Mutational analysis of an antibody Fv against a bacterial MIP18 family-like protein

The starting design is an antibody Fv whose heavy and light variable domains have no reliably modelled position on their target, a bacterial MIP18 family-like domain-containing protein. All structures and binding effects described here are computed, and none has been measured in the laboratory.

Target sequence: MEERTKEQIWELLRKVHDPELGVNIVDLGLVYDLNWKDEHITVEMTLTTTGCPMHDMIAGGVRHVLLGELGFTSVDVNVVWEPAWQPAMMSEEAKEFLGYC

Starting design: VH: EVQLQESGPSLVKPSQTLSLTCSVTGDSITRNFLSWIRKFPGNKLEYMGYIYFDDYTYYHPSLKSRISITRDTSKNQHYLQLSSVTTEDTATYYCANILYDYWGEGTLVTVSA VL: DIVLTQSPATLSVTPGDSVSLSCRASQSVRNLLHWYQQKSHESPRLLIKYASTSLSGIPSRFSGSGSGTDFTLSINSVETEDFGMYFCQQDNRLPFTFGGGTKLEIK

This is the structural model for those sequences.
Amino acid sequence: MEERTKEQIWELLRKVHDPELGVNIVDLGLVYDLNWKDEHITVEMTLTTTGCPMHDMIAGGVRHVLLGELGFTSVDVNVVWEPAWQPAMMSEEAKEFLGYC
Amino acid sequence: EVQLQESGPSLVKPSQTLSLTCSVTGDSITRNFLSWIRKFPGNKLEYMGYIYFDDYTYYHPSLKSRISITRDTSKNQHYLQLSSVTTEDTATYYCANILYDYWGEGTLVTVSA
Amino acid sequence: DIVLTQSPATLSVTPGDSVSLSCRASQSVRNLLHWYQQKSHESPRLLIKYASTSLSGIPSRFSGSGSGTDFTLSINSVETEDFGMYFCQQDNRLPFTFGGGTKLEIK
């Protein structure tokens, strides 16, 4: 009965962190888009560098925090490189934490 | 090089709690995700559960009432607790980061009166 | 739960033979099907991820194919070091599950 909300999905995604930076991927501006229907969700996101060995850790983390939550039984993570990530995409809180300003 | 090593008692009595430790050495990136997998006699593998960043956990439904997966980031250790064990819990227990294909050596735990 | 059925259960071959191992899922796992090798007294080792992507350092004689419900691991010209157990594993849906395994043994 309870409908999923975008905010509930975002809260789950905030549990996923870049393990090098110690900041969640939402505050890093890595999540570009969310599309869901029925029991399936697709997350469009990027990483701070291409070819990073953290790709599977972060993308796997997104799948793992969403699988079995809010009625989702199937999750796709689509990692894209356009637009390229930039520090300006971070939240103001994340910029301050990492020393960007 | 990342290394994973399970430790704990090899023999546990029925109705007790099985407690295992996974020690992680090497690259810190793998410390934020760890799975516990067990292999029964007869080569059947079961994915027991995992712990992820910010202590987010998943447990196999058949184990959910008996399992706890936790970690201590200051010691680079992860823990498995399985309560109320029976002889059916006799298995080789692995800790693993399956995203990067790092597996511990495995530890055989026998549940016997 | 998604059941992964591996066949044959045992495959007896002579080094140099080429073989195919089957994994069939009870419902679609898309391409989220992975192949592991486990030799006696060793931990599992990932060979193929996402149905067909070989990991670095895996001999080229190993290849994977399939999608949806039917998957194949192929070994061209089996070597003596290849004998052991082979498991498929899916992580499309919880709970994550393994197949029952195929034992590759010397004839």

Residues are numbered sequentially along each chain, without an antibody numbering scheme. Binder residues are marked heavy or light, and all others belong to the target. Each trial is compared with the reference, the best design up to that point, which is initially the starting design.

Trial 1. The mutations light D91S and light L94R, both in CDR-L3, are together predicted to be harmful. They remove a negative charge and exchange a hydrophobic side chain for a positive one. Neither the reference nor the variant settles into a dependable pose, so no contact explains the decline.

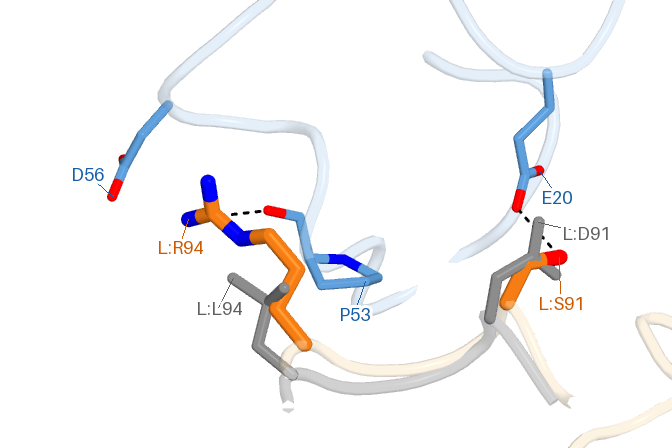
Light D91S and L94R near target Glu20, Pro53 and Asp56, with the old binder laid onto the new pose, old side chains in gray, new ones in orange and target residues in blue. In every panel, a dashed line is a polar contact in that particular model; a bond that most other predictions lack is treated as absent in the text.

Trial 2. Combining heavy F33P in CDR-H1 with heavy D54K in CDR-H2 is predicted to be harmful. Proline removes an aromatic ring and constrains the backbone, while lysine reverses a charge. With the placement still uncertain, neither change can be tied to a target residue.

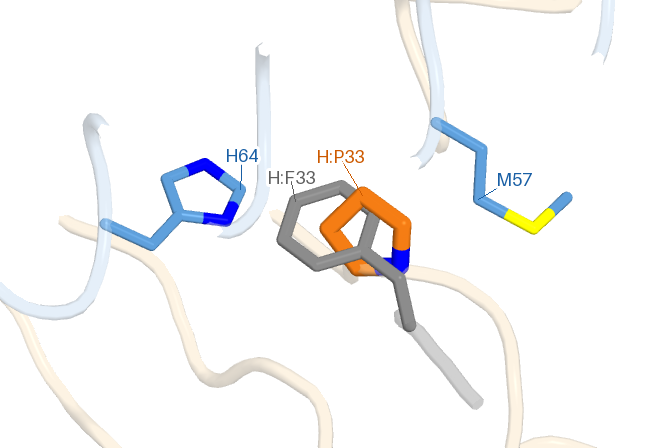
Heavy F33P with target Met57 and His64.

Trial 3. For heavy Y100F in CDR-H3 with light F96Q in CDR-L3, the predicted effect is harmful. The first mutation deletes a hydroxyl group, and the second replaces a ring with a polar amide. Again there is no trustworthy interface from which to read a cause.

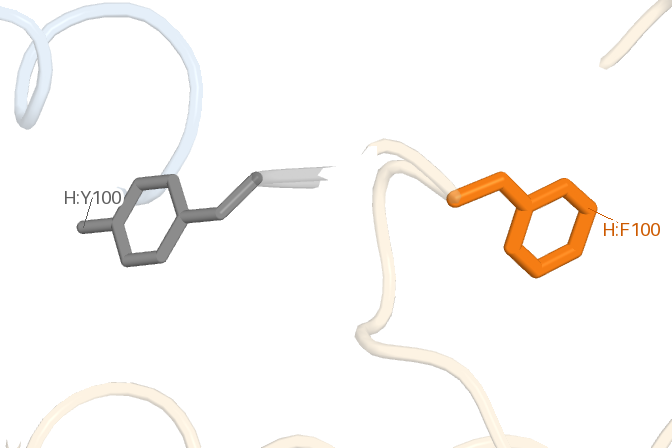
Heavy Y100F, with the old binder laid onto the new pose and no target residue near enough to draw.

Trial 4. Heavy Y52H in CDR-H2 and heavy L99A in CDR-H3 are predicted to be harmful as a pair. Both shrink a side chain and reduce the nonpolar surface on offer, but the binding mode remains unresolved and the reason is unknown.

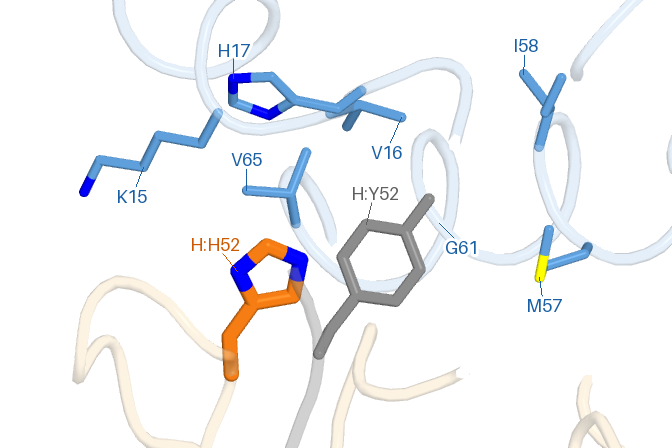
Heavy Y52H with target residues including Lys15, Val16, Gly61 and Val65.

Trial 5. Light L94D, made alone, is predicted to be harmful. It puts a carboxylate in place of a CDR-L3 leucine and yields no convincing pose. Charges of either sign have now fared poorly here, although the earlier arginine came with a second mutation.

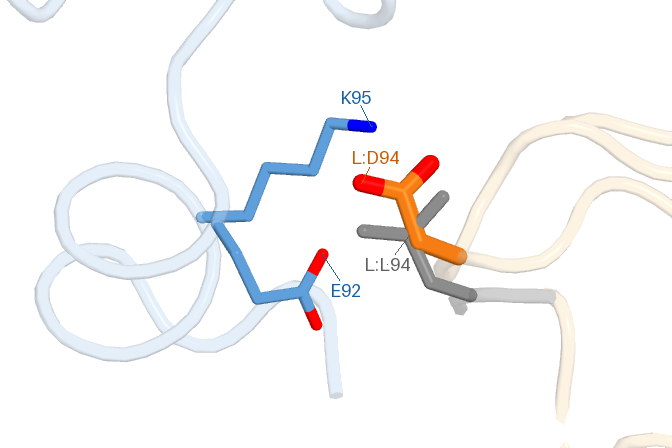
Light L94D near target Glu92 and Lys95, with the old binder laid onto the new pose.

Trial 6. Light L32Y in CDR-L1 is predicted to be highly helpful, and the variant becomes the reference. The Fv now takes up a well-defined position, in which the new tyrosine lies against Arg63 on a target helix and hydrogen-bonds to Asp76 on a strand. Tyrosine plausibly suits this spot because its ring offers a flat surface to the arginine while its hydroxyl reaches the carboxylate. Leucine has neither feature.

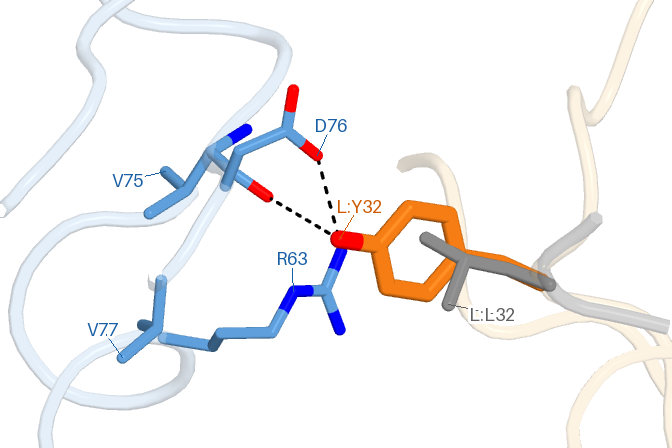
Light L32Y with target Arg63, Val75, Asp76 and Val77.

Trial 7. Together, heavy L99V and light D91K are predicted to be severely harmful. In the reference, heavy Leu99 rests on Met57 and Gly60, and light Asp91 holds Arg63 through a salt bridge and a backbone hydrogen bond. The variant loses its defined pose altogether. Lysine would bring positive charge to the arginine, and the shorter valine may not reach the helix, but their separate costs cannot be told apart.

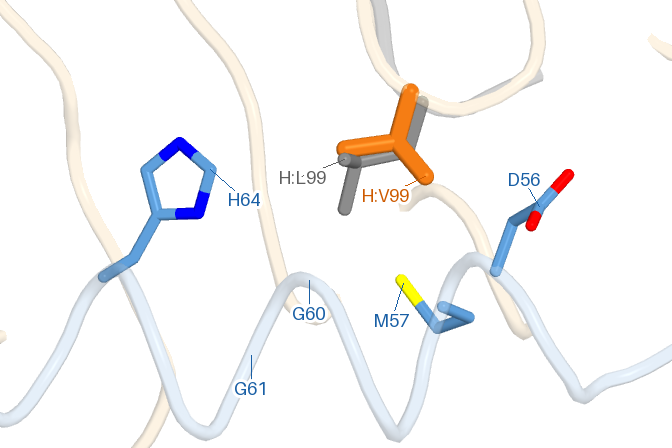
Heavy L99V with target Asp56, Met57, Gly60, Gly61 and His64, the variant being laid onto the earlier design's pose.

Trial 8. The single mutation light R30L in CDR-L1 is predicted to be harmful. The arginine forms a salt bridge with Asp76 while lying close to the like charge of Arg63, whereas leucine makes no lasting contact with the target. The salt bridge therefore appears to be worth more than any repulsion that accompanies it.

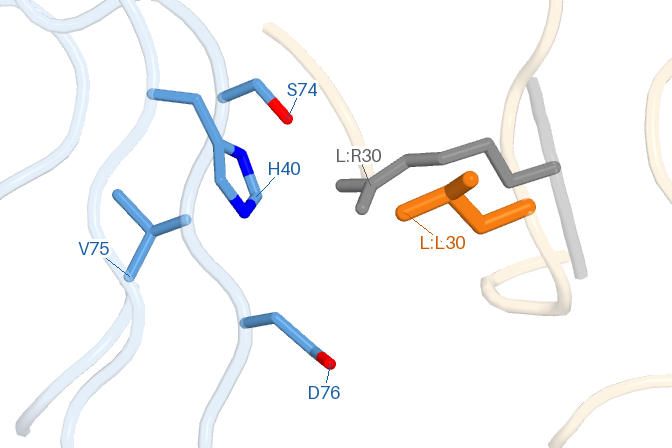
Light R30L with target His40, Ser74, Val75 and Asp76.

Trial 9. Light Y32Q is predicted to be very harmful. With the tyrosine go its packing against Arg63 and its hydrogen bond to Asp76, and the Fv can no longer be placed with confidence. Glutamine can donate hydrogen bonds but is shorter and more flexible, so polarity alone seems insufficient. Since nonpolar leucine also gave no stable pose, the combination of ring and hydroxyl is probably what matters.

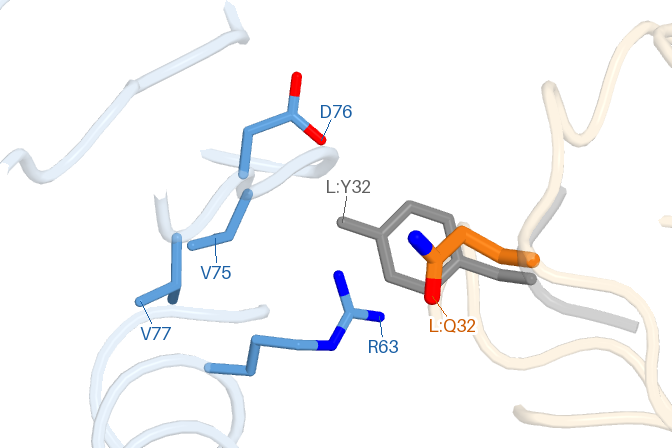
Light Y32Q with target Arg63, Val75, Asp76 and Val77.

Trial 10. Heavy Y50Q and heavy Y56L, both in CDR-H2, are predicted to be helpful and are carried forward in a new reference. Heavy Tyr50 lay against His64 and hydrogen-bonded to its backbone, while the glutamine only grazes that residue. Heavy Leu56 keeps the old tyrosine's packing on Lys15 and Glu69 but gives up Val65 and the hydrogen bond to Glu69. The gains arise nearby: heavy Tyr52 now bonds to the His64 backbone, heavy Asp54 forms a salt bridge with Lys15, and heavy Phe33 moves from His64 to Gly61. Heavy Tyr52 also leaves Val16, and heavy Leu99 leaves Met57. Smaller side chains may let the loop settle more favorably, though neither mutation can be credited alone.

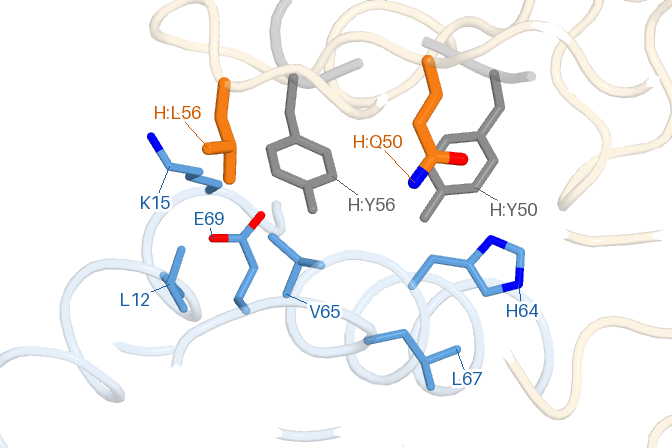
Heavy Y56L and Y50Q with target Leu12, Lys15, His64, Val65, Leu67 and Glu69.

Trial 11. A harmful effect is predicted for heavy L56K with light L94Q. The lysine lies against Leu12 instead of Lys15 and Glu69, and the glutamine only brushes Leu67, against which light Leu94 was packed. Repulsion from Lys15 may turn the new lysine away, and an amide is a poorer partner for a leucine. Either loss of hydrophobic contact could account for the result.

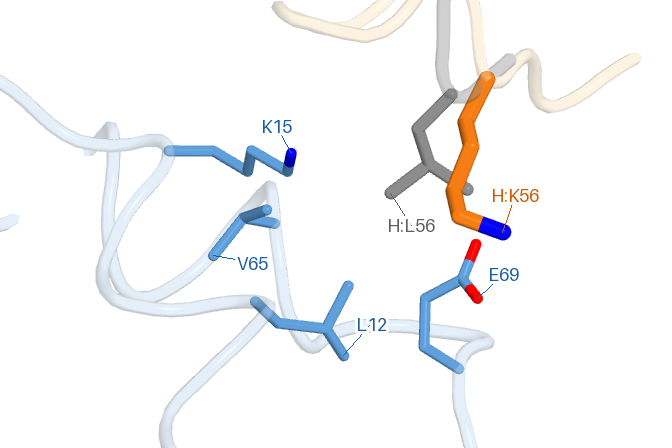
Heavy L56K with target Leu12, Lys15, Val65 and Glu69.

Trial 12. Heavy Y52Q is predicted to be harmless, with no clear benefit, so the reference is unchanged. The tyrosine packs against His64 and Val65 and bonds to the His64 backbone, whereas glutamine hydrogen-bonds to the backbone of both residues. Heavy Phe53 gains contact with Val16 as heavy Leu56 loses Lys15. These exchanges seem to balance, suggesting that position 52 of the heavy chain does not need an aromatic ring.

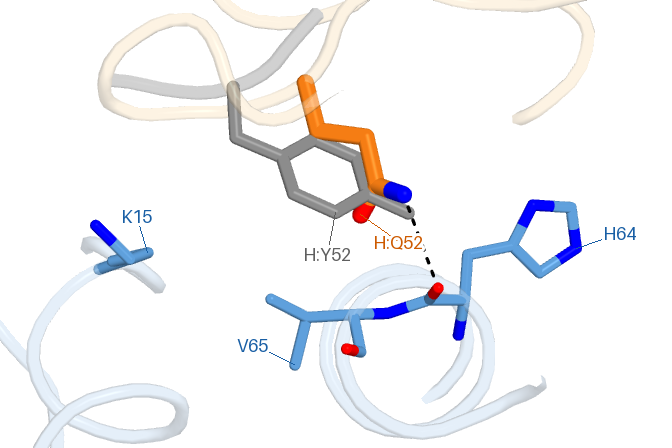
Heavy Y52Q with target Lys15, His64 and Val65.

Trial 13. The pair heavy Y52I and heavy F53S is predicted to be helpful, and this variant replaces the reference. Isoleucine gives up the contacts with His64 and sits against Lys15 and Val65. Serine both touches and hydrogen-bonds to Lys15, which the phenylalanine scarcely reached. Heavy Asn32 gains a hydrogen bond to the Lys15 backbone and heavy Phe33 adds packing on Val16 and His64, although heavy Asp54 loses its salt bridge to Lys15. The compact pair probably fits the lysine better, offering nonpolar surface to its hydrocarbon stem and a hydroxyl for hydrogen bonding. The benefit cannot be divided between the two mutations.

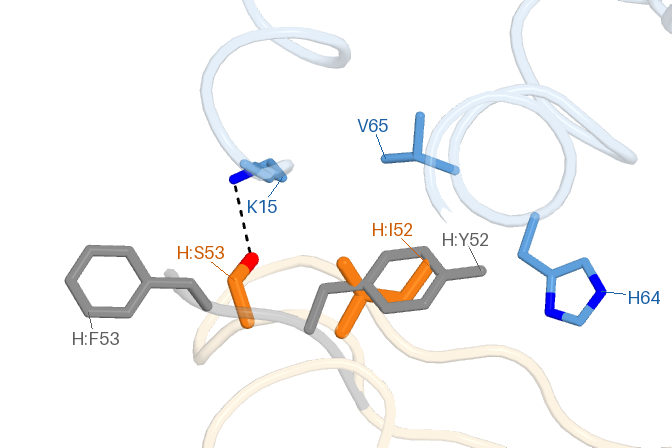
Heavy Y52I and F53S with target Lys15, His64 and Val65.

Trial 14. Heavy F33Y, made with light R93Q in CDR-L3, is predicted to be harmless but no improvement, and neither is kept. Heavy Phe33 spans Val16, Gly61, His64 and Val65, while the tyrosine engages only His64, by packing and a hydrogen bond. Light residue 93 stays peripheral in either form. Heavy Ile52 gains His64 and heavy Leu56 gains Leu12 and Val65, but heavy Asn32 and heavy Ile52 release Lys15, and heavy Leu99 leaves Gly61. The interface appears to rearrange without net gain.

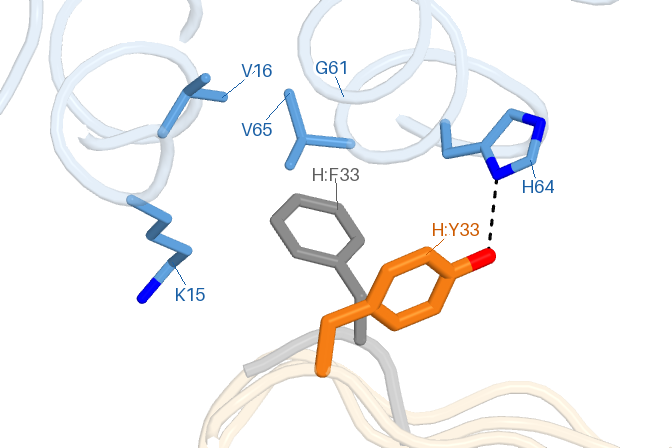
Heavy F33Y with target Lys15, Val16, Gly61, His64 and Val65.

Trial 15. When heavy I52H accompanies light R30V, the change is predicted to be strongly harmful. Histidine only skims His64, Val65, Leu67 and Glu69, in place of the isoleucine's packing on Lys15 and Val65. Valine makes no persistent contact, forfeiting the arginine's salt bridge with Asp76 and hydrogen bond to Ser74. Heavy Asp54 takes over the Lys15 salt bridge from heavy Asp55, while heavy Asn32 loses the Lys15 backbone and heavy Phe33 loses Val16. Trial 8 showed a cost for removing this arginine, and the larger decline here may reflect weakening both ends of the interface at once.

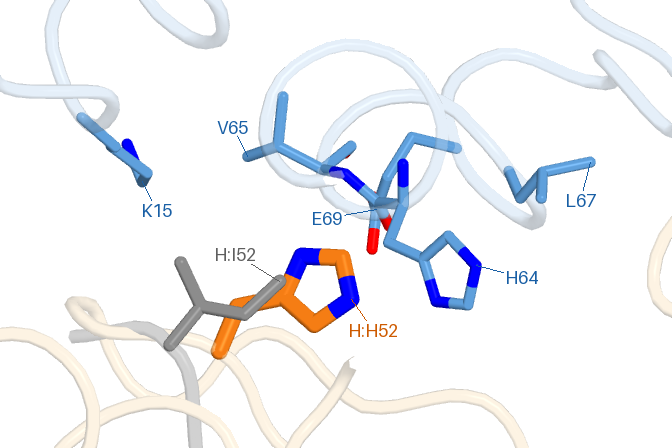
Heavy I52H with target Lys15, His64, Val65, Leu67 and Glu69.

Trial 16. Heavy L56F with light Y32S is predicted to be harmful. Phenylalanine keeps contact with Glu69 but trades Lys15 for Leu12, and heavy Asn32 and heavy Ser53 lose their hydrogen bonds to Lys15. The light-chain serine hardly reaches Arg63 and makes no bond to Asp76. Light Arg30 is no longer close to Arg63, but any relief of repulsion does not compensate. Given trials 6 and 9, losing the tyrosine is a likely cause, although the bulkier heavy-chain residue may contribute.

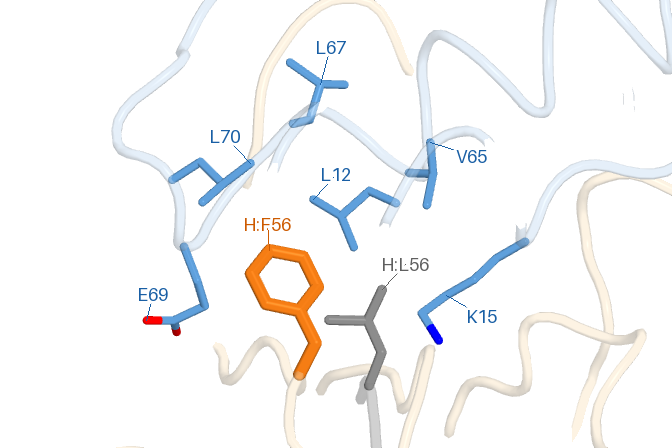
Heavy L56F with target residues including Leu12, Lys15, Val65 and Glu69.

The best design overall is that of trial 13, which carries light L32Y and heavy Y50Q, Y52I, F53S and Y56L. It has a confidently modelled interface and is predicted to bind far better than the starting design.

Final design: VH: EVQLQESGPSLVKPSQTLSLTCSVTGDSITRNFLSWIRKFPGNKLEYMGQIISDDLTYYHPSLKSRISITRDTSKNQHYLQLSSVTTEDTATYYCANILYDYWGEGTLVTVSA VL: DIVLTQSPATLSVTPGDSVSLSCRASQSVRNYLHWYQQKSHESPRLLIKYASTSLSGIPSRFSGSGSGTDFTLSINSVETEDFGMYFCQQDNRLPFTFGGGTKLEIK

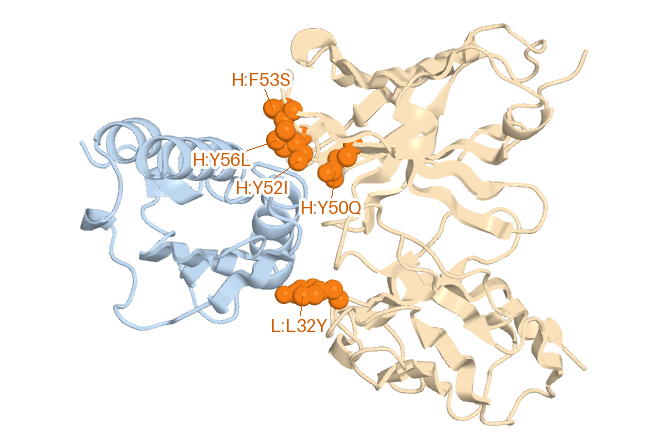
The whole final complex, with the target in pale blue, the binder in pale orange and side chains that differ from the start as orange spheres.

The predictions favor, above all, a binder that engages target Arg63 and Asp76 together. Tyrosine at light 32 serves both, and arginine at light 30 adds a salt bridge to Asp76. These preferences have the firmest support because they rest on single mutations. Aspartate at light 91 complements them by pairing with Arg63 and hydrogen-bonding to His64.

Along the target helix bearing His64, the favored design supplies hydrophobic side chains. Heavy Leu99 covers Gly60, Gly61 and His64, heavy Phe33 reaches from Val16 to Val65, and heavy Tyr100 meets Pro19, Met54 and Met57. Light Leu94 and light Phe96 cover Leu67, while light Lys49 pairs with Asp56. Around target Lys15, the predictions favor compact residues: isoleucine at heavy 52 and leucine at heavy 56 for packing, serine at heavy 53 for hydrogen bonding, and a nearby aspartate for the charge. The evidence for these positions comes mainly from paired mutations or modelled contacts and is less certain.

The predictions argue against replacing light Tyr32 with a smaller residue or light Arg30 with an aliphatic one. More tentatively, they disfavor lysine at light 91 or heavy 56, where it would face the target's own positive charges, histidine at heavy 52, and polar or charged residues at light 94.